The site on this target, a bacterial bifunctional deaminase-reductase C-terminal domain-containing protein, posed a problem of mixed chemistry. Its largely helical surface set hydrophobic side chains among amides and charges of both signs, so a binder had to cover the nonpolar parts without leaving buried polar groups unpartnered.

Target sequence: MKVILSMAISVNGIIATKEGSEDFLPHGNWIQFVKLVNKVGCFIWGRKTYEAVIRWEGDYLNDLKDAKKIIISHADLELKEGFTLAHSPEEALGKLENEGFKEVILTGGSTNNSEFAKRGLIDEVIFDINSVVIGEGIPVFAPANFEMKLKLVSMEKIDDNIQELRYKVLK

Starting nanobody sequence: DVQLVESGGGLVQPGGSLRLSCAASESTISDYILAWYRQGPGEQRELVAVILSSGSTDYADSVKGRFTISRDNAKNMVYLLMSNLRPEDTAVYYCNRFNGEPWGQGTQVTVSS

In silico complex, binder last:
Amino acid sequence: MKVILSMAISVNGIIATKEGSEDFLPHGNWIQFVKLVNKVGCFIWGRKTYEAVIRWEGDYLNDLKDAKKIIISHADLELKEGFTLAHSPEEALGKLENEGFKEVILTGGSTNNSEFAKRGLIDEVIFDINSVVIGEGIPVFAPANFEMKLKLVSMEKIDDNIQELRYKVLK
Amino acid sequence: DVQLVESGGGLVQPGGSLRLSCAASESTISDYILAWYRQGPGEQRELVAVILSSGSTDYADSVKGRFTISRDNAKNMVYLLMSNLRPEDTAVYYCNRFNGEPWGQGTQVTVSS
């Protein structure tokens, strides 16, 4: 099972303000995520990411309706229709393997990203870097004891405000 | 499956413009992510433009600033407005759901002086 971390970040690696706002991220970041998820067929969010997205105004989830959607939480949760609960990274990946998936998109949040990193489960990293610096906010990886060495695979300018870096994780 | 039929192709001179149309026949398109693809002689099919159900759009680098994808959900239509056409744009153009199958016959666009 190949795990691809895909995150929209500020230049200094921030994914949300302290209040959980992503308003500094252009709408183009959502388009890139939707394209990637619909190509791969499945994604994983942590609980806080799920809770944030279901509060967004508009029908953002409609563009993801055909994807397998896994939410990781240690606690039992009541989820909206179409989402599947898992209690750990290993359980989430096991469910996807049992359904025949070969790849999955991991897209936050900060704690969930670090849980995968600590377990050495991340194989590729895609950063959509937005032309903004956020002085204080939620980092792409919550502080934890791990190191991931990366090899740059490609760089692409998406538009005037977004550049995309793709990395392979060196194991 | 959504059945989509492409039209509007033809022969055009470099620098010219064409508007391609894509009609859905038995299904509403309002909930789908829709895309235009193209396949040149001896090439693989490539994504040209995509439009989300929300109306947000994205384009291949080779066509940015020259092509515009749009949709009319009430008429079950998707369009590709192509401007400043180049010989390299010569291809069969296909409309489909993003990553969908099956493919239609497409519509030929030929850019030649």

All structures were computed, and each mutation's effect was judged from the modelled interface, not measured. Nanobody residues are numbered sequentially along the chain, without an antibody numbering scheme.

In the starting model, the nanobody's CDR2 lay against target His27, Ile31 and Asp63, with its Asp58 reaching target Lys35. CDR1 met target Asp63 and Lys65, and CDR3 rested on target Lys35 and Asn38. This design was the first baseline, meaning the best design so far, on which each round was built and against which it was judged.

## Round 1: Ser53Lys

Ser53Lys, in CDR2, was predicted to impair binding. The serine had hydrogen-bonded to target Asn62 and Asp63, with a backbone bond to Asp63 as well. Lysine might have paired with that aspartate, but it also brought a positive charge near target Lys65. The variant had no reliable pose, so the cause remained uncertain.

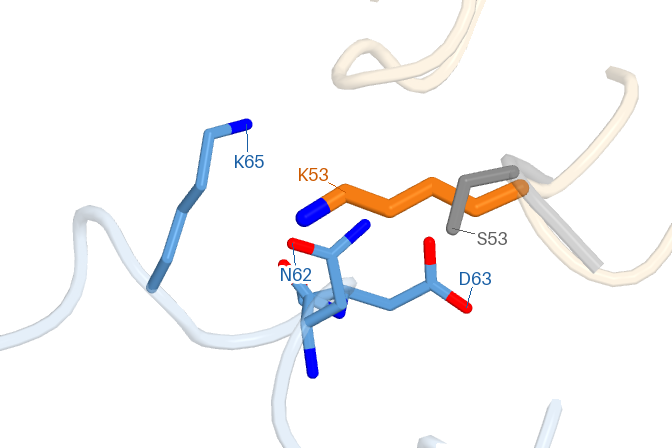
Ser53Lys laid onto the baseline pose near target Asn62, Asp63 and Lys65, with the old side chain gray, the new one orange and target residues blue. Each close-up shows one of several predicted models, with close polar atoms joined by dashes; some don't hold up in repeat predictions, and the text doesn't count them.

## Round 2: Tyr32Phe and Phe98Trp

Together, Tyr32Phe in CDR1 and Phe98Trp in CDR3 were predicted to destabilize the complex. The nanobody's Tyr32 had only grazed target Lys65, while Phe98 lay against target Lys35 and Asn38. The larger indole may have crowded that helix, but the model could not place the variant, and the lost tyrosine hydroxyl could also have mattered.

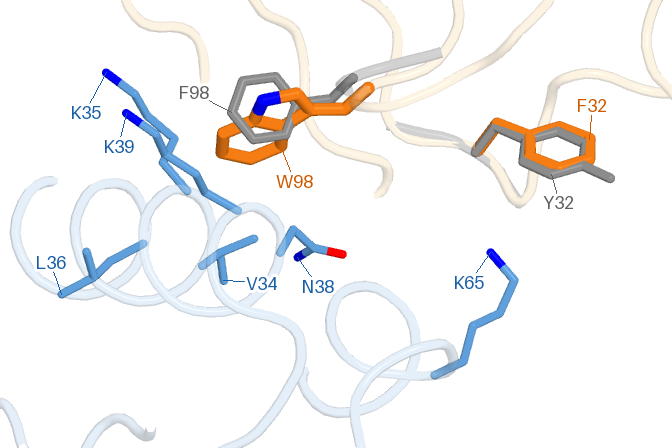
Phe98Trp and Tyr32Phe overlaid on the baseline pose, with target Lys35, Asn38 and Lys65.

## Round 3: Ile33Leu and Asp58Lys

Weaker binding was predicted for Ile33Leu in CDR1 combined with Asp58Lys in CDR2. Ile33 had touched target Asp63. Asp58 had rested on target Ile31, hydrogen-bonded to Gln32 and formed a salt bridge with Lys35. Reversing its charge would turn that attraction into repulsion, a plausible but unisolated reason why no convincing pose emerged.

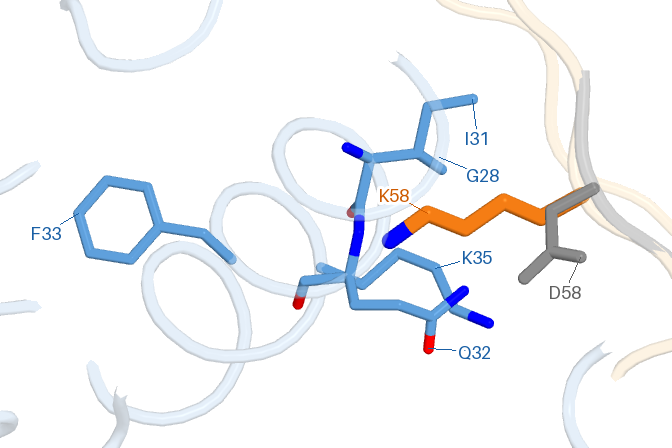
Asp58Lys superimposed on the baseline pose beside target Ile31, Gln32 and Lys35.

## Round 4: Ile33Arg

Ile33Arg alone was predicted to impair binding. Arginine could in principle have formed a salt bridge with target Asp63, the isoleucine's neighbour, but no dependable arrangement was found. A long, charged side chain may have been hard to accommodate so close to target Val34.

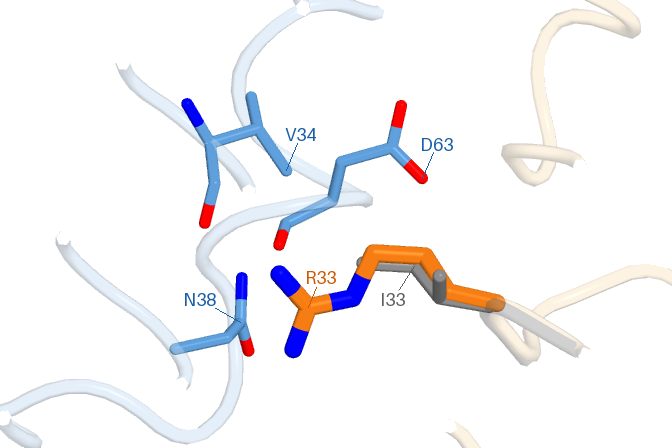
Ile33Arg laid onto the baseline pose among target Val34, Asn38 and Asp63.

## Round 5: Ser53Glu and Phe98Ile

The pair Ser53Glu and Phe98Ile was predicted to destabilize the complex. Glutamate put an acid where serine had hydrogen-bonded to target Asp63, and isoleucine removed the ring that had covered target Lys35 and Asn38. Either could have left the pose uncertain. Neither charge tried at nanobody position 53 had appeared in an improved design.

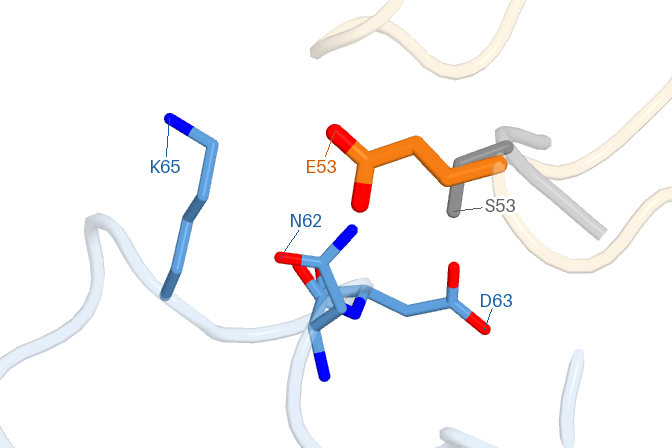
Ser53Glu with target Asn62, Asp63 and Lys65.

## Round 6: Asp31His

The model predicted that Asp31His, in CDR1, would impair binding. The aspartate's contact had been a backbone hydrogen bond to target Lys65, which histidine could in principle also make. The contacts therefore did not explain why the variant failed to settle, and the starting design remained the baseline.

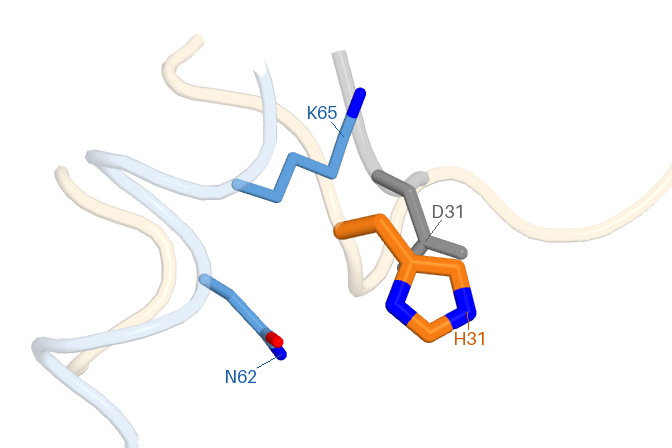
Asp31His near target Asn62 and Lys65.

## Round 7: Ser53Ile, Ser56Leu and Phe98Leu

Ser53Ile and Ser56Leu in CDR2, with Phe98Leu in CDR3, were predicted to improve binding greatly. Ile53 gave up the serine's side-chain hydrogen bonds but kept the backbone bond to target Asp63, and it packed against Asn62, Asp63 and Lys65. Leu56 traded a hydrogen bond to target His27 for a broader contact across His27, Trp30 and Ile31. Leu98 only brushed target Lys35 and Asn38.

The nanobody's Ser54 also gained hydrogen bonds to target Asp63. Its Asp58 lost the bond to target Gln32, and its framework Lys64 lost one to the backbone of target Ile158. Burying more nonpolar surface while Ser54 satisfied the aspartate probably outweighed these losses, although no single mutation could be credited. All three entered the baseline.

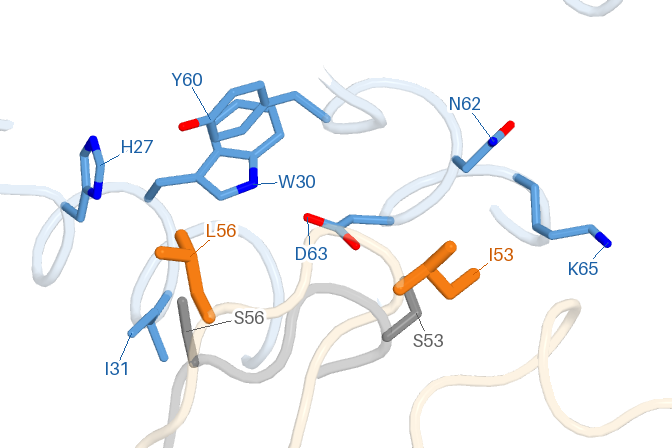
Ser53Ile and Ser56Leu with target His27, Trp30, Ile31, Asn62, Asp63 and Lys65.

## Round 8: Ile33Leu

On its own, Ile33Leu was predicted to stabilize the complex, and it was carried forward. Isoleucine had touched target Asp63, whereas leucine reached Val34 and Asn38, probably because it branches farther from the backbone. The nanobody's Leu98 now packed against target Asn38, its Asn99 hydrogen-bonded to the same residue, and its Asp58 regained the bond to target Gln32. This cast more suspicion on Asp58Lys in round 3, although the background had since changed.

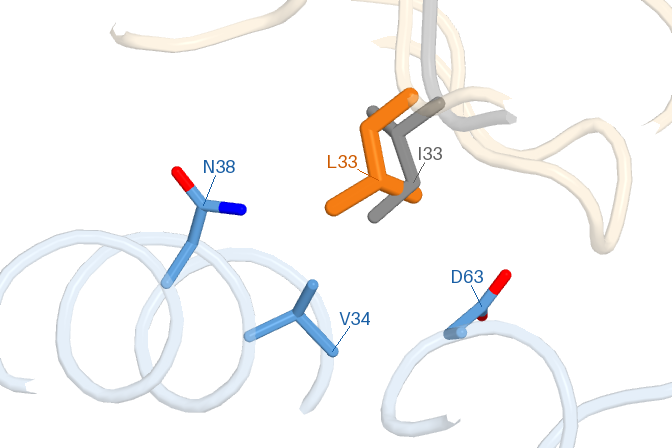
Ile33Leu beside target Val34, Asn38 and Asp63.

## Round 9: Asp58Asn and Leu98Glu

A large loss of binding was predicted for Asp58Asn with Leu98Glu. Asparagine kept the aspartate's shape but lacked the charge for a salt bridge with target Lys35. Glutamate offered that lysine another acid, at the expense of leucine's nonpolar contact with target Lys35 and Asn38. No credible pose resulted, suggesting that the charge could not simply be moved from CDR2 to CDR3.

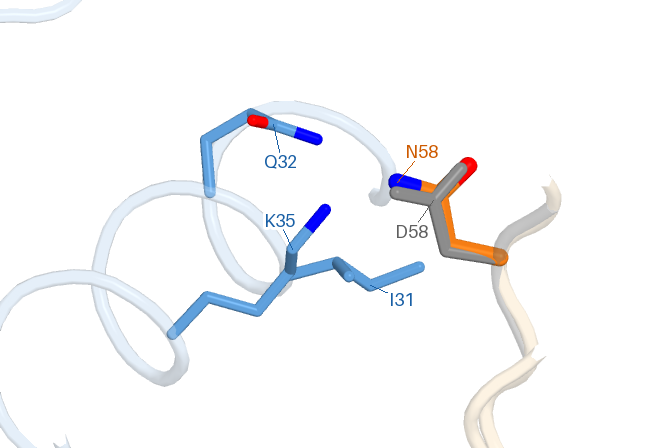
Asp58Asn overlaid on the baseline pose with target Ile31, Gln32 and Lys35.

## Round 10: Ser54Arg and Asp58Glu

Ser54Arg and Asp58Glu, both in CDR2, were predicted to destabilize the complex severely. Ser54 had sat against target Asp59 and bonded to Asp63 through both backbone and side chain. Arginine suited these acids in charge but may have been too large, while glutamate could have overshot the aspartate's position beside target Lys35. Without a trustworthy pose, the two effects could not be separated.

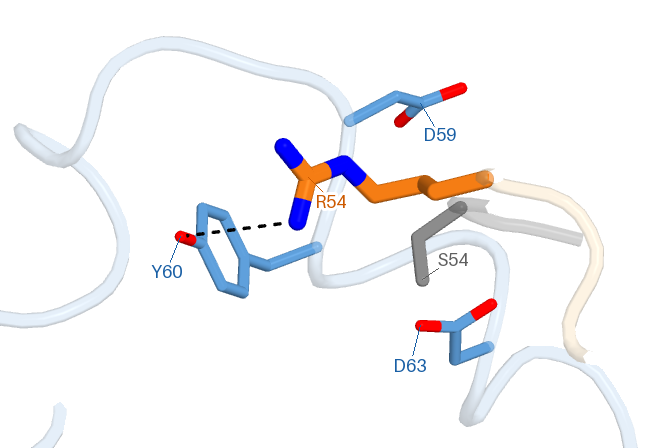
Ser54Arg near target Asp59, Tyr60 and Asp63.

## Round 11: Asp31Asn

Asp31Asn was predicted to leave binding essentially unchanged, and it was not kept. In this baseline the nanobody's Asp31 formed a salt bridge with target Lys65, which asparagine reduced to a glancing contact. The ion pair apparently contributed little, as is common for one exposed to water.

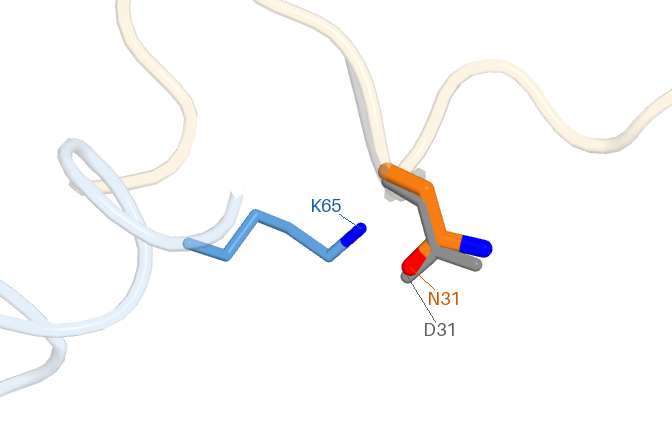
Asp31Asn beside target Lys65.

## Round 12: Thr28Pro and Asp31Asn

Combining Thr28Pro with Asp31Asn, both in CDR1, was predicted to improve binding, and both joined the baseline. Asn31 again gave up the salt bridge to target Lys65, and neither threonine nor proline at position 28 made a consistent target contact. Since Asp31Asn alone had been neutral, the gain pointed to the proline, at least alongside Asn31. Contacts did not explain it, but proline may have restrained the loop in a useful shape.

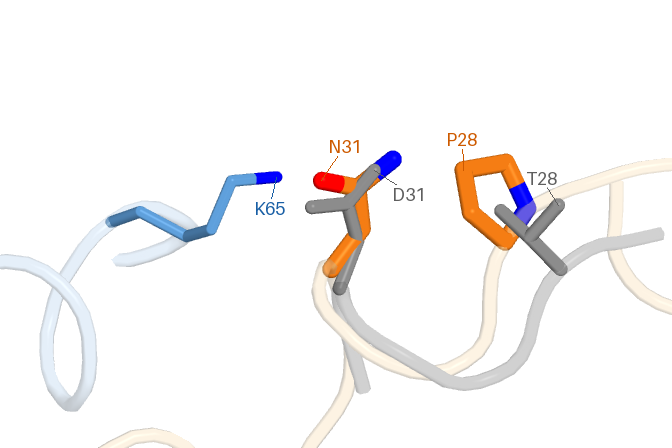
Asp31Asn and Thr28Pro, shown with target Lys65.

## Round 13: Leu33Tyr, Leu56Met and Thr57Ile

Leu33Tyr in CDR1, with Leu56Met and Thr57Ile in CDR2, was predicted to impair binding sharply. Leu33 had by now fitted among target Val34, Asn38 and Asp63, and Leu56 covered target His27, Trp30 and Ile31. Thr57 had scarcely reached target Ile31. Tyrosine may have overfilled the first space, or flexible methionine may have fitted the second less well, but the variant could not be placed with confidence.

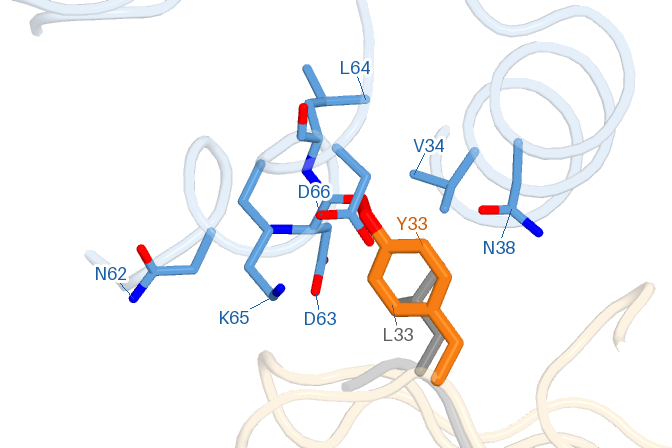
Leu33Tyr among target Val34, Asn38, Asp63 and Lys65.

## Round 14: Leu98Ile

Leu98Ile was predicted to destabilize the complex greatly. Leucine had lain against target Lys35 and Asn38, but its isomer held no lasting contact. The nanobody's Asn99 also lost its hydrogen bond to target Asn38, and its Ser54 left target Asp59. With size and hydrophobicity essentially unchanged, the likely cause was branching next to the backbone, which would alter both reach and loop shape.

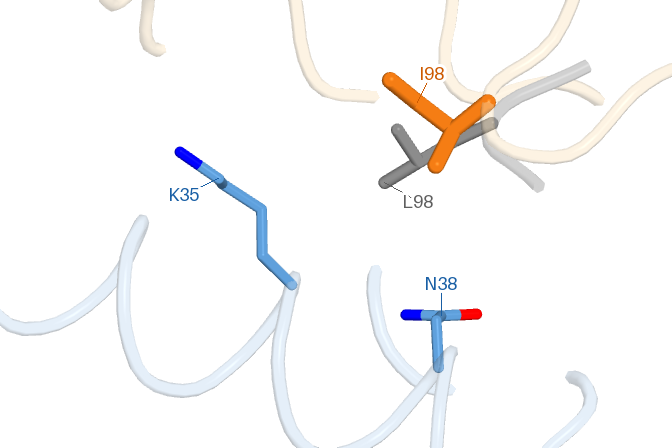
Leu98Ile beside target Lys35 and Asn38.

## Round 15: Leu33Ile and Ile53Ser

Restoring two starting residues through Leu33Ile and Ile53Ser was predicted to impair binding substantially. Ile33 retained only its contact with target Asp63, losing Val34 and Asn38. Ser53 recovered its hydrogen bonds to target Asn62 and Asp63 but lost the isoleucine's packing, including that on Lys65. Nanobody Asn99 and Ser54 again parted from target Asn38 and Asp59, respectively. The recovered bonds apparently did not make up for these losses, though round 8 suggested that position 33 accounted for part of the decline.

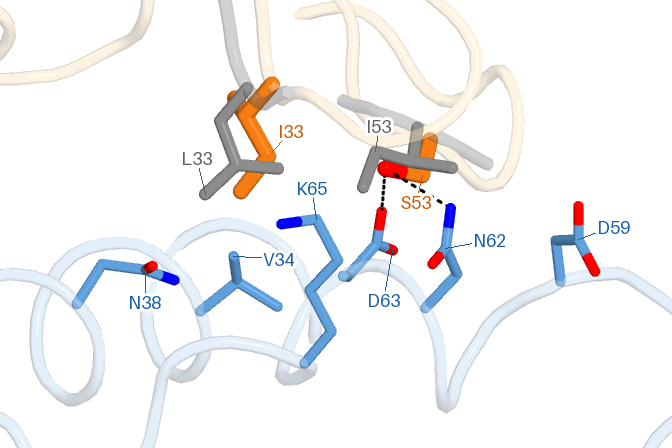
Ile53Ser and Leu33Ile with target Val34, Asn38, Asn62, Asp63 and Lys65.

## Round 16: Ser54Arg, Leu56Lys and Asn99Asp

The complex was predicted to be much less stable with Ser54Arg and Leu56Lys in CDR2 and Asn99Asp in CDR3. Ser54 had nestled against target Asp59 and Tyr60 while bonding to Asp63, Leu56 had covered the patch around target Trp30, and Asn99 had hydrogen-bonded to target Asn38. Placing charges at all three close contacts probably cost both fit and desolvation energy. No well-defined pose was found to apportion the loss.

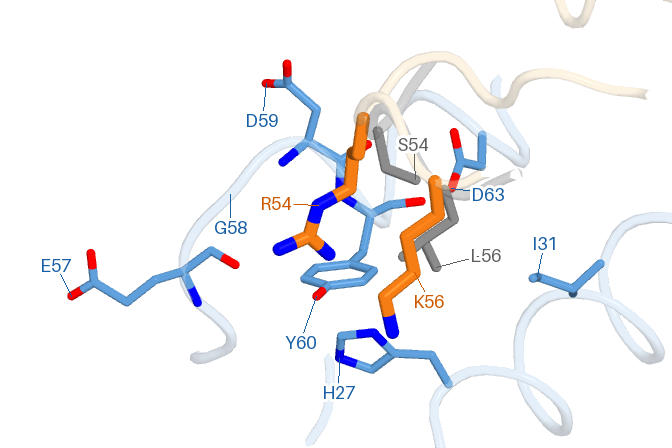
Ser54Arg and Leu56Lys laid onto the baseline pose with target His27, Ile31, Asp59, Tyr60 and Asp63.

## The resulting design

The best design was that of round 12, carrying Thr28Pro, Asp31Asn, Ile33Leu, Ser53Ile, Ser56Leu and Phe98Leu. It was predicted to bind far better than the starting nanobody, with a confidently modelled interface.

Final nanobody sequence: DVQLVESGGGLVQPGGSLRLSCAASESPISNYLLAWYRQGPGEQRELVAVILISGLTDYADSVKGRFTISRDNAKNMVYLLMSNLRPEDTAVYYCNRLNGEPWGQGTQVTVSS

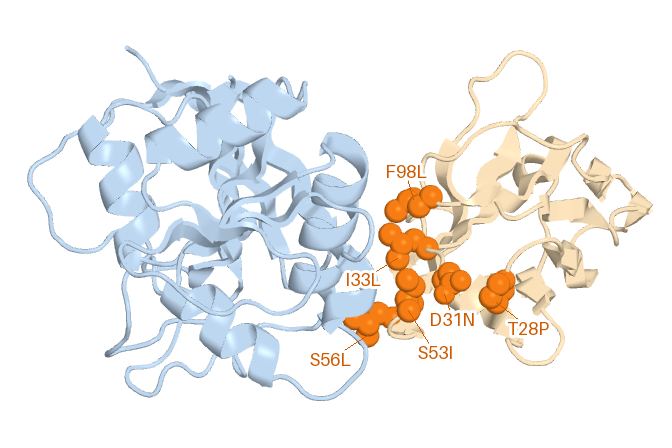
The whole final complex, with the target pale blue, the nanobody pale orange and side chains that differ from the start as orange spheres.

## What the target asked of a binder

The predictions favored medium-sized aliphatic side chains across the site. In CDR2, Leu56 covered target His27, Trp30 and Ile31, the unchanged Leu52 lay on target Ile31, Val34 and Asp63, and Ile53 spanned target Asn62, Asp63 and Lys65. At nanobody positions 33 and 98, which both met target Asn38, single mutations favored leucine over isoleucine. Pro28 appeared to help indirectly, while the salt bridge from nanobody position 31 seemed dispensable.

The favored polar contacts came from short side chains: nanobody Ser54 with target Asp63, Asp58 with target Lys35, and Asn99 with target Asn38. Every variant that replaced one of these fared worse, although always alongside other mutations. The predictions also argued against new charges at nanobody positions 33, 53, 54, 56 and 98, even near an opposite charge on the target, and against tyrosine at 33 or tryptophan at 98. Among those substitutions, only Ser53Lys and Ile33Arg were tested alone.